The target is a putative multidrug export ATP-binding/permease protein from a Chloroflexota bacterium.

Target sequence: MKQSSLRRNVGVVQQEVFLFAASVLENIRYGRPDATEEEIFRAAKEAEIYDDICALPDGFDTYVGERGTLLSGGQKQRISIARIFLKDPPVLILDEATSALDSVTEAKIQATFERLAKNRTTLMIAHRLSTVQKADRILVVENGEIVEQGPHAELLAKNGAYAELYRTQELRHG

Starting minibinder sequence: SPDEPGLYLVGPNAQDEEIDDQIEAAKEYIATVPAEKYPHRKRALELGLEVWKELKAERDARRAAQ

Predicted starting complex, target first:
Amino acid sequence: MKQSSLRRNVGVVQQEVFLFAASVLENIRYGRPDATEEEIFRAAKEAEIYDDICALPDGFDTYVGERGTLLSGGQKQRISIARIFLKDPPVLILDEATSALDSVTEAKIQATFERLAKNRTTLMIAHRLSTVQKADRILVVENGEIVEQGPHAELLAKNGAYAELYRTQELRHG
Amino acid sequence: SPDEPGLYLVGPNAQDEEIDDQIEAAKEYIATVPAEKYPHRKRALELGLEVWKELKAERDARRAAQ
């Protein structure tokens, strides 16, 4: 059966991250079940979630999921990112969360997505244009259709839908 | 809303040998996205999948020409 082989080569960071009822440690170890605690701590640091976890009541032993300690959407997504750093797959799907996040949490997730995507084949759904600037090909989707596609520099030079959105986002964030 | 127009897809960082895996992964992920809740996101993913299928066809054509 080849499904397990395909899943071993692919990492997915879902838009809505589901944590199962277990410790934070075990939720991260889901990415690679034979990982040591040292490897898990390193993955958490790479995902910029290590300090958040250490601040929890029981640190990495803190119980989470349906009936456990509530984590923010940004914290859940960074735990999912830690799973991917631990798994280290060549192929990624990154589905950027759309829930309201503070600007510090957004910056952390963007930075980790950029690190994850480096040197890996990546399909990314992004709402923030800063996330997609280095992509080989951006697909601008409006009303269920691709209205423009190409790399950032070409789309910006065309001065179309992408450029308009880019200028609007740059004006808000400087 | 979180599912509004303007979603951007970032294509693969271009390894011909990984296109097949990306296509299969996209199919699996698309199947998990509930159309009732995220119709525009699901549509964007489907469009991205079609682009990946075109890249596969281009790769296969290059290899057949060799």

All structures and effects described here are computed, and none has been confirmed by experiment.

What happens when N13→F puts an aromatic ring on the binder's strand?

Prediction: The mutation is predicted to weaken binding. N13 only grazes target T121 and D136, and F13 merely brushes T121. The binder shifts, and its L7 and Y8 lose backbone hydrogen bonds to target V141 and A126. Those losses probably outweigh the contacts gained elsewhere. The starting design remains the parent, the best design so far and the basis of the next mutant.

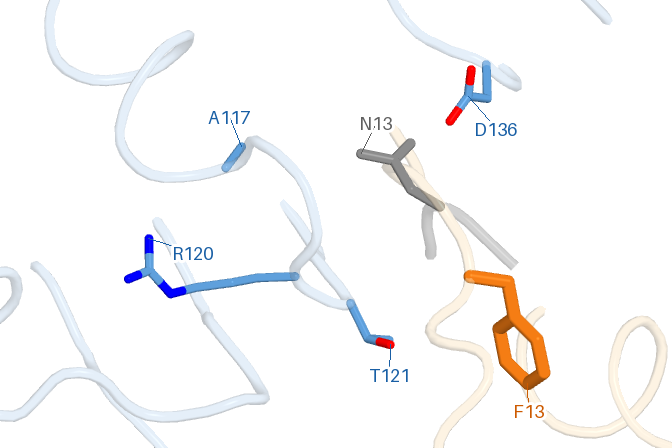
N13→F beside target A117, R120, T121 and D136, with the old side chain in gray, the new one in orange and target residues in blue. Each close-up shows one of several predicted models, with close polar atoms joined by dashes; the text goes by what most predictions agree on, which may be fewer bonds.

How does E18→Y, in the loop before the binder's first helix, affect binding?

Prediction: Predicted affinity rises. E18 lies against target V91 and T121 and hydrogen-bonds to T121. Tyrosine gives up that bond but keeps both packing partners and adds P90, while binder N13 and Q15 gain backbone hydrogen bonds to T121. A broad ring plausibly suits this largely nonpolar patch better than a carboxylate does. This mutant becomes the parent.

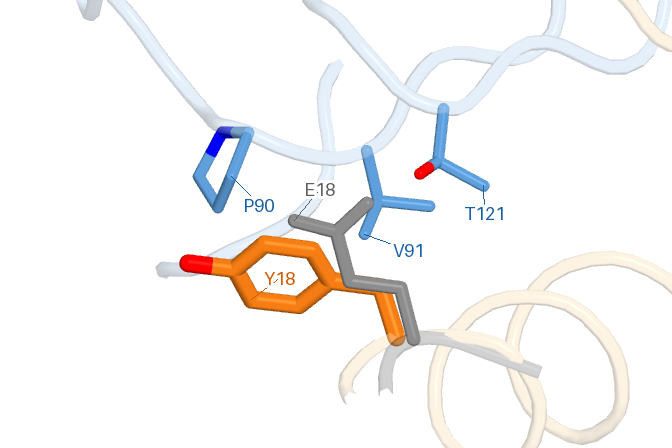
E18→Y with target P90, V91 and T121.

What follows from L55→E, which places a negative charge in the binder's second helix?

Prediction: Predicted affinity falls. L55 has little contact with target R137, whereas E55 forms a salt bridge with it. However, binder P12 leaves target T122, and binder N13 loses hydrogen bonds to A117 and D136. An exposed charge pair competes with water and may be worth too little to cover these losses. The parent keeps L55.

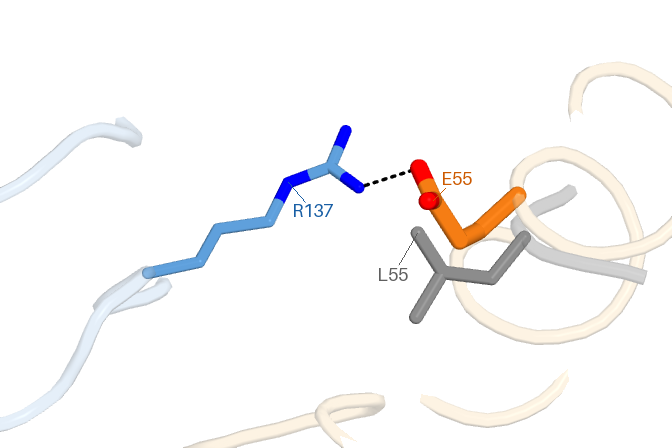
L55→E with target R137.

What does L9→F do in the middle of the binder's strand?

Prediction: Predicted affinity stays about the same. L9 packs against target L123, I125 and L139 and pairs its backbone with L139. F9 instead pairs with M124 and packs against M124, V132 and A135, the place that binder V10 occupies in the parent. The strand appears to slip by one residue, trading one hydrophobic site for another. The mutation is dropped.

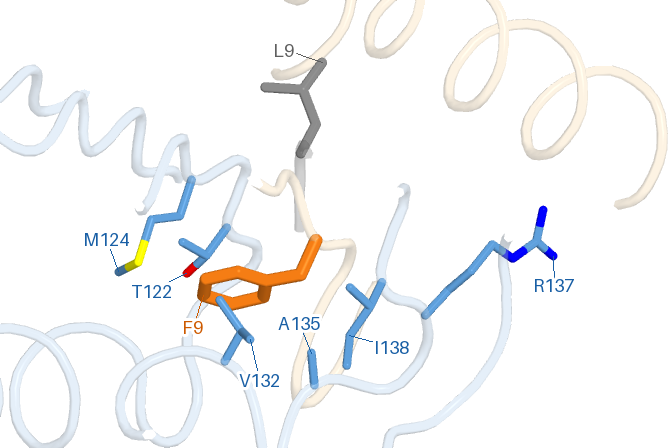
L9→F, with the old binder laid onto the new pose, near target T122, M124, V132, A135, R137 and I138.

How does the binder fare with L47→Y in its second helix?

Prediction: This change is predicted to weaken binding. L47 rests on target V141, E145 and I146, and tyrosine retains E145 and I146 but loses V141. The long, flat ring may fit this spot less well than a compact aliphatic group. A new salt bridge from binder E54 to target R137 does not rescue the mutant, so L47 stays.

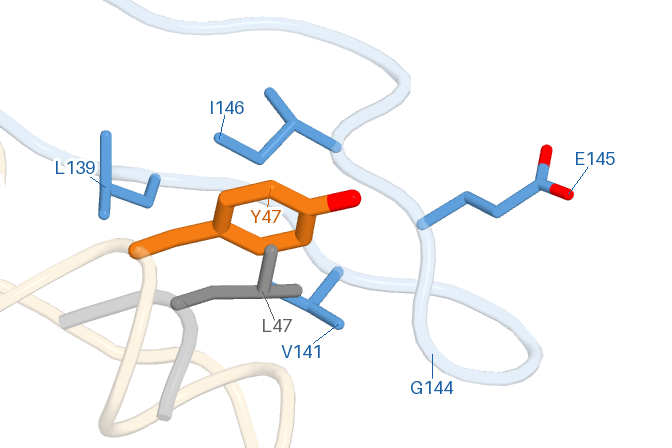
L47→Y with target L139, V141, G144, E145 and I146.

And what of L45→V, a smaller side chain in the same helix?

Prediction: Predicted affinity falls sharply. L45 packs against target I125, but V45 contacts I93 instead and the binder changes position. Binder P12 comes off target T122, and hydrogen bonds from binder N13 and Q15 to the target are lost. Valine is shorter and less suited to helices, and either property could unsettle the way this helix sits on the target. The parent is retained.

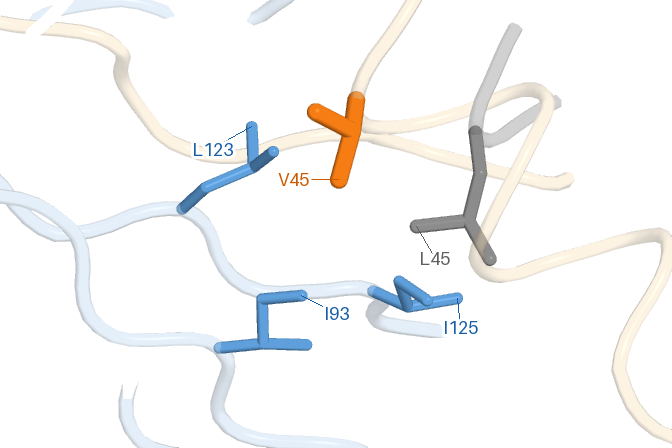
L45→V with target I93, L123 and I125.

What is the effect of Y38→F, which removes a hydroxyl from the loop between the binder's helices?

Prediction: Binding is predicted to be essentially unchanged. Both rings pack against target Q15 and E16, but only tyrosine can hydrogen-bond to E16. Since phenylalanine does about as well, that bond seems to contribute little. With nothing gained, Y38 remains.

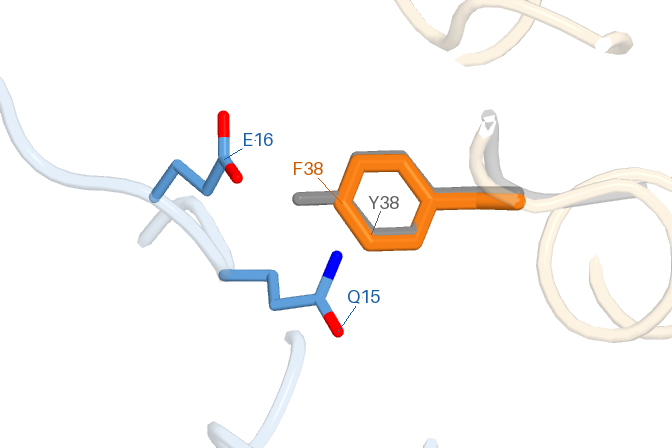
Y38→F with target Q15 and E16.

Does D3→H, near the binder's N-terminus, make a difference?

Prediction: Predicted affinity holds steady. D3 only skims target T98, and H3 finds no consistent partner. Binder L7 picks up contacts with target V132 and I138, without a net benefit. Position 3 appears to lie outside the working interface, and the parent is unchanged.

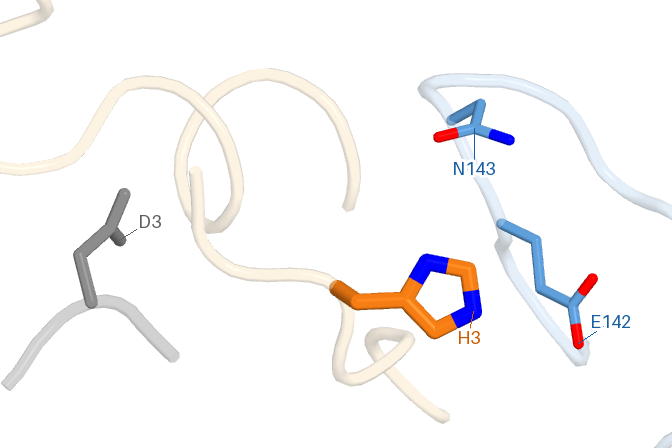
D3→H, with the old binder laid onto the new pose, near target E142 and N143.

How does the binder's strand respond to L9→I?

Prediction: There is no clear change in predicted affinity. Leucine's packing on target L123, I125 and L139 and its backbone bond to L139 give way to light contacts with L123, M124 and R137. The contacts do not explain why this costs so little, although both replacements tried here are hydrophobic and both are tolerated. L9 is kept.

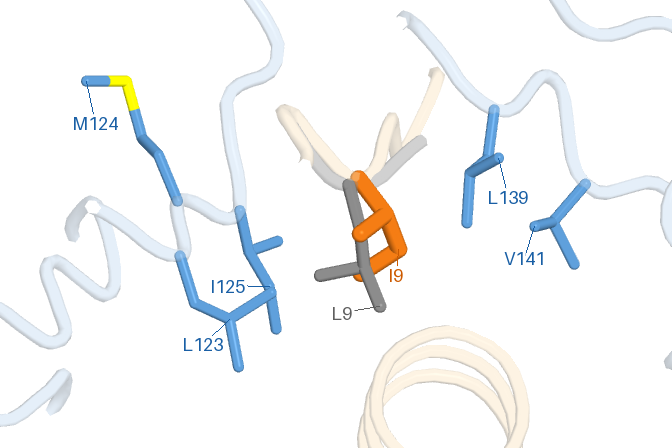
L9→I with target L123, M124, I125, L139 and V141.

What happens one residue along the binder's strand, with V10→Y?

Prediction: The mutant is predicted to bind about as well as the parent. V10 pairs its backbone with target M124 and packs against V132 and A135. Y10 leaves that site and lies against R137. An aromatic ring can pack well along an arginine, which may offset what is lost. The mutation is not carried forward.

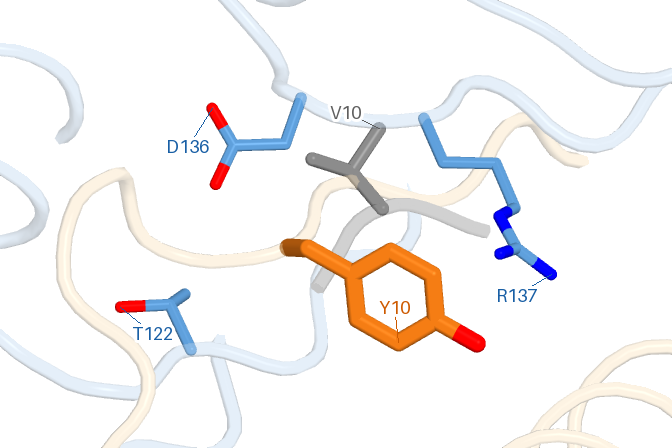
V10→Y, with the old binder laid onto the new pose, near target T122, D136 and R137.

What comes of Q22→M in the binder's first helix?

Prediction: The mutation is predicted to strengthen binding. Q22 packs against target V91 and hydrogen-bonds to the backbone of L92 and T121. Methionine cannot keep those bonds, but it spreads across V91, I93, T121, T122 and L123. A flexible, nonpolar side chain probably matches this mostly hydrophobic surface better than an amide. The mutant is the new parent, carrying E18→Y/Q22→M.

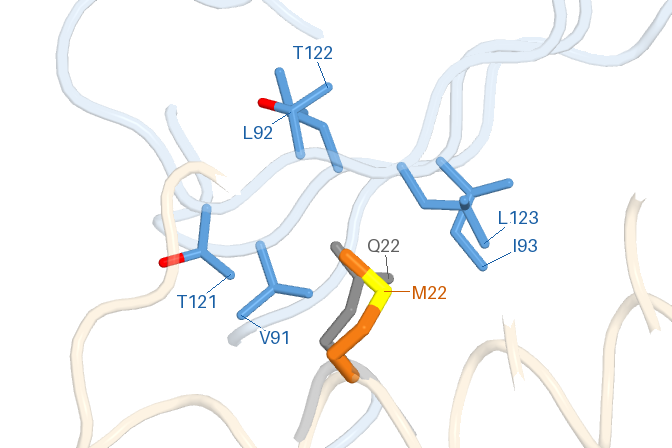
Q22→M with target V91, L92, I93, T121, T122 and L123.

How does N13→F behave in the strand of this parent?

Prediction: Predicted affinity is about level. Here N13 hydrogen-bonds to the backbone of target R120 and uses its own backbone to bond with T121. F13 keeps the T121 bond and exchanges the R120 bond for packing on N119. The same mutation was unfavorable in the starting design, where it displaced the binder, so its effect seems to depend on the surrounding sequence. N13 stays.

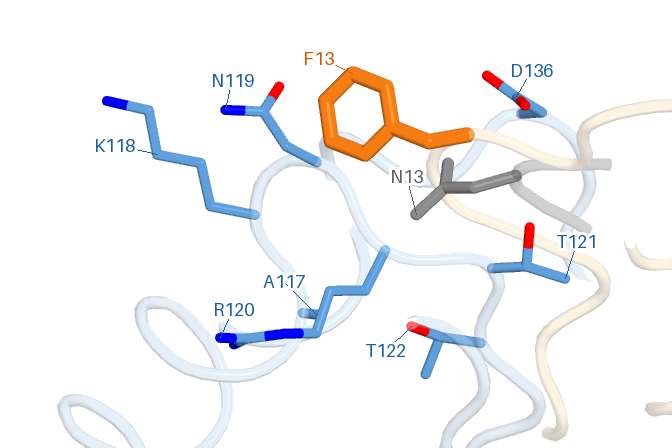
N13→F with target A117, K118, N119, R120, T121, T122 and D136.

What does P5→I do in the loop leading into the binder's strand?

Prediction: It is predicted neither to strengthen nor to weaken binding appreciably. P5 has no stable target contact, and I5 comes only lightly against A126, V140 and V141. The binder shifts, with its Y8 losing a backbone bond to target A126 and packing on L129 and V140. Why these losses carry no penalty is unclear. The parent keeps P5.

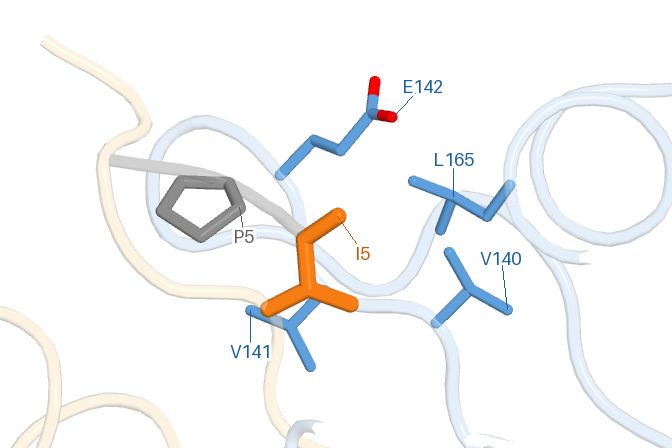
P5→I, with the old binder laid onto the new pose, near target V140, V141, E142 and L165.

What results from V10→I, which adds one carbon to a side chain on the binder's strand?

Prediction: Predicted affinity hardly moves. V10 sits against target M124, V132 and A135, whereas I10 packs on R137 and forms backbone bonds with D136 and R137. Meanwhile binder L7 takes over from Y8 in pairing with target A126 and packing on L129. The strand again seems to slide into an alignment of similar worth. V10 is retained.

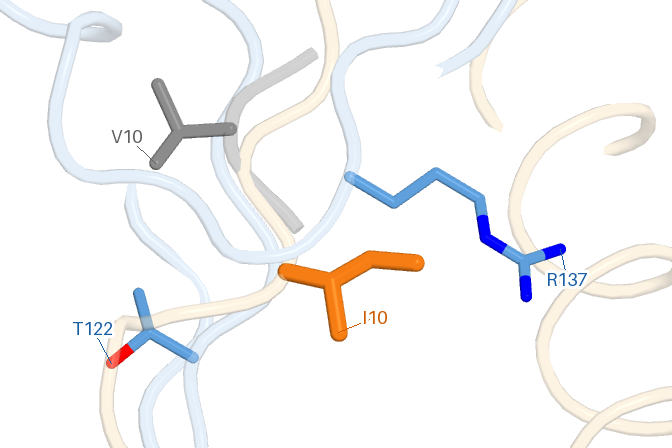
V10→I, with the old binder laid onto the new pose, near target T122 and R137.

How does L7→Q, a polar substitution at the start of the binder's strand, play out?

Prediction: Binding is predicted to stay much the same. L7 packs against target I125 and H127, while Q7 makes only glancing contacts with these and their neighbors. Binder R43 gains a salt bridge to target E145. Either that compensates or the leucine contributes little in this arrangement. The mutation is set aside.

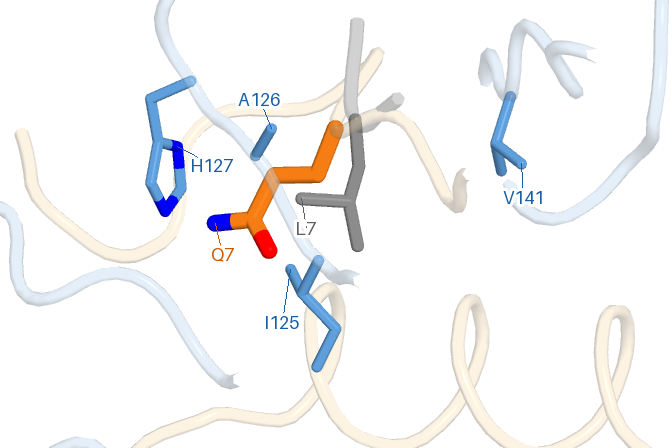
L7→Q with target I125, A126, H127 and V141.

What happens with P12→F, toward the other end of the binder's strand?

Prediction: A rise in affinity is predicted. P12 only packs against target R137. F12 packs against R137 and L139 and forms backbone hydrogen bonds with D136 and R137. Proline lacks a backbone NH, so replacing it probably allows fuller strand pairing as well as supplying a ring.

The strand also realigns by one residue. Binder L9 replaces Y8 against target A126, L129 and V140, and binder G6 and L7 gain backbone bonds to target N143 and H127. The benefit may therefore come from the whole strand as much as from the new side chain. This mutant becomes the parent.

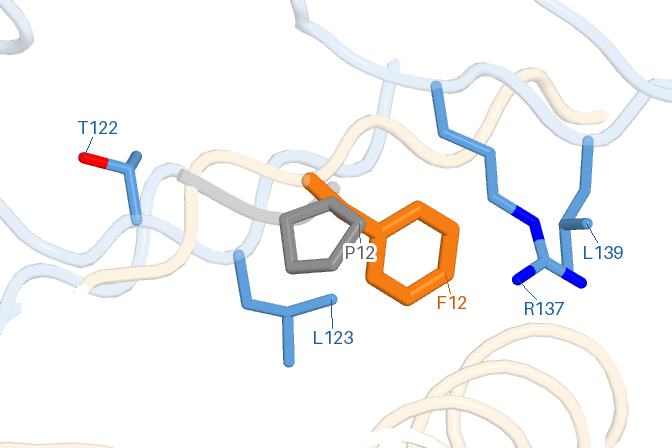
P12→F with target T122, L123, R137 and L139.

What is the effect of shortening an acidic side chain in the binder's first helix with E28→D?

Prediction: Predicted affinity remains comparable. E28 just brushes target L6, and D28 forms a salt bridge with target R7, while binder H40 loses contact with target N143. As at position 55, adding a charge pair brings no net gain. E28 stays.

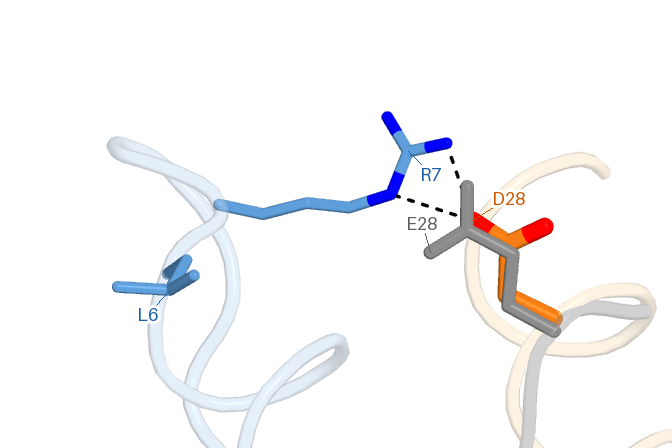
E28→D with target L6 and R7.

How does L47→I fare in the binder's second helix?

Prediction: No real change in binding is predicted. Isoleucine preserves leucine's packing on target V141 and I146 and adds G144, although binder V51 loses contact with target R137 and L139. Tyrosine at this position lost V141 and did worse in an earlier parent, which suggests a preference for an aliphatic side chain that holds that contact. The parent keeps L47.

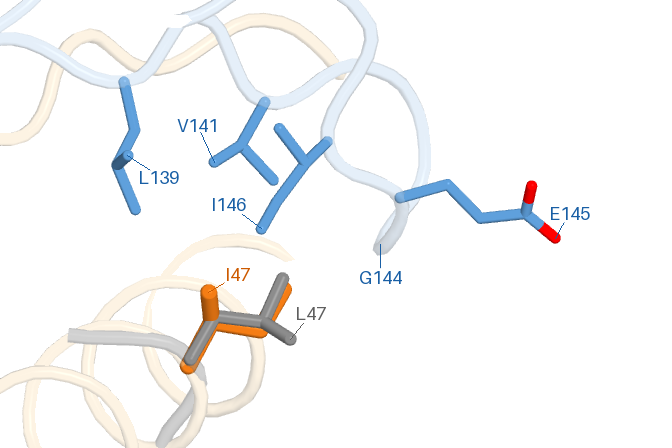
L47→I with target L139, V141, G144, E145 and I146.

The best design overall carries P12→F/E18→Y/Q22→M. It is predicted to bind far more strongly than the starting design, and its interface is modelled with confidence.

Final sequence: SPDEPGLYLVGFNAQDEYIDDMIEAAKEYIATVPAEKYPHRKRALELGLEVWKELKAERDARRAAQ

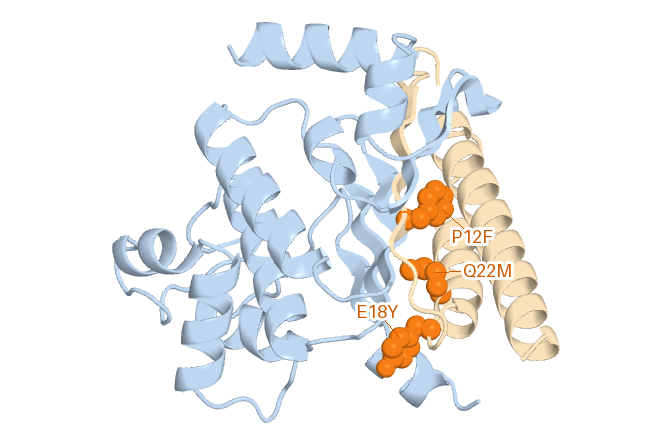
The final complex, with the target in pale blue, the binder in pale orange and side chains that differ from the start as orange spheres.

For this target, the predictions favor a binder strand that pairs its backbone with two target segments, T122 to H127 and D136 to N143. In the final design, binder L9 supplies hydrophobic packing against target L129, V132, V140, Y162 and L165. Position 12 does better with phenylalanine, which has a backbone NH and covers target R137 and L139, than with proline. The strand tolerates many substitutions, apparently often by sliding, so check its alignment before assigning a role to any side chain.

The predictions also favor broad nonpolar coverage of the target surface formed by P90, V91, I93 and T121 to L123, with an aromatic ring at binder position 18 and a long, flexible methionine at 22. In the second helix, they favor leucine at 45 against target I125, and leucine or isoleucine at 47 against target V141 and I146. Binder Y29 and R41 contact target D95 in both the starting and final designs, but neither was mutated, so their contribution is untested.

The changes to avoid, according to these models, are valine at binder position 45 above all, then tyrosine at 47 and glutamate at 55. Phenylalanine at 13 is neutral at best. Added salt bridges at the edge of the interface bring no predicted gain here, whereas fuller hydrophobic packing and backbone pairing do.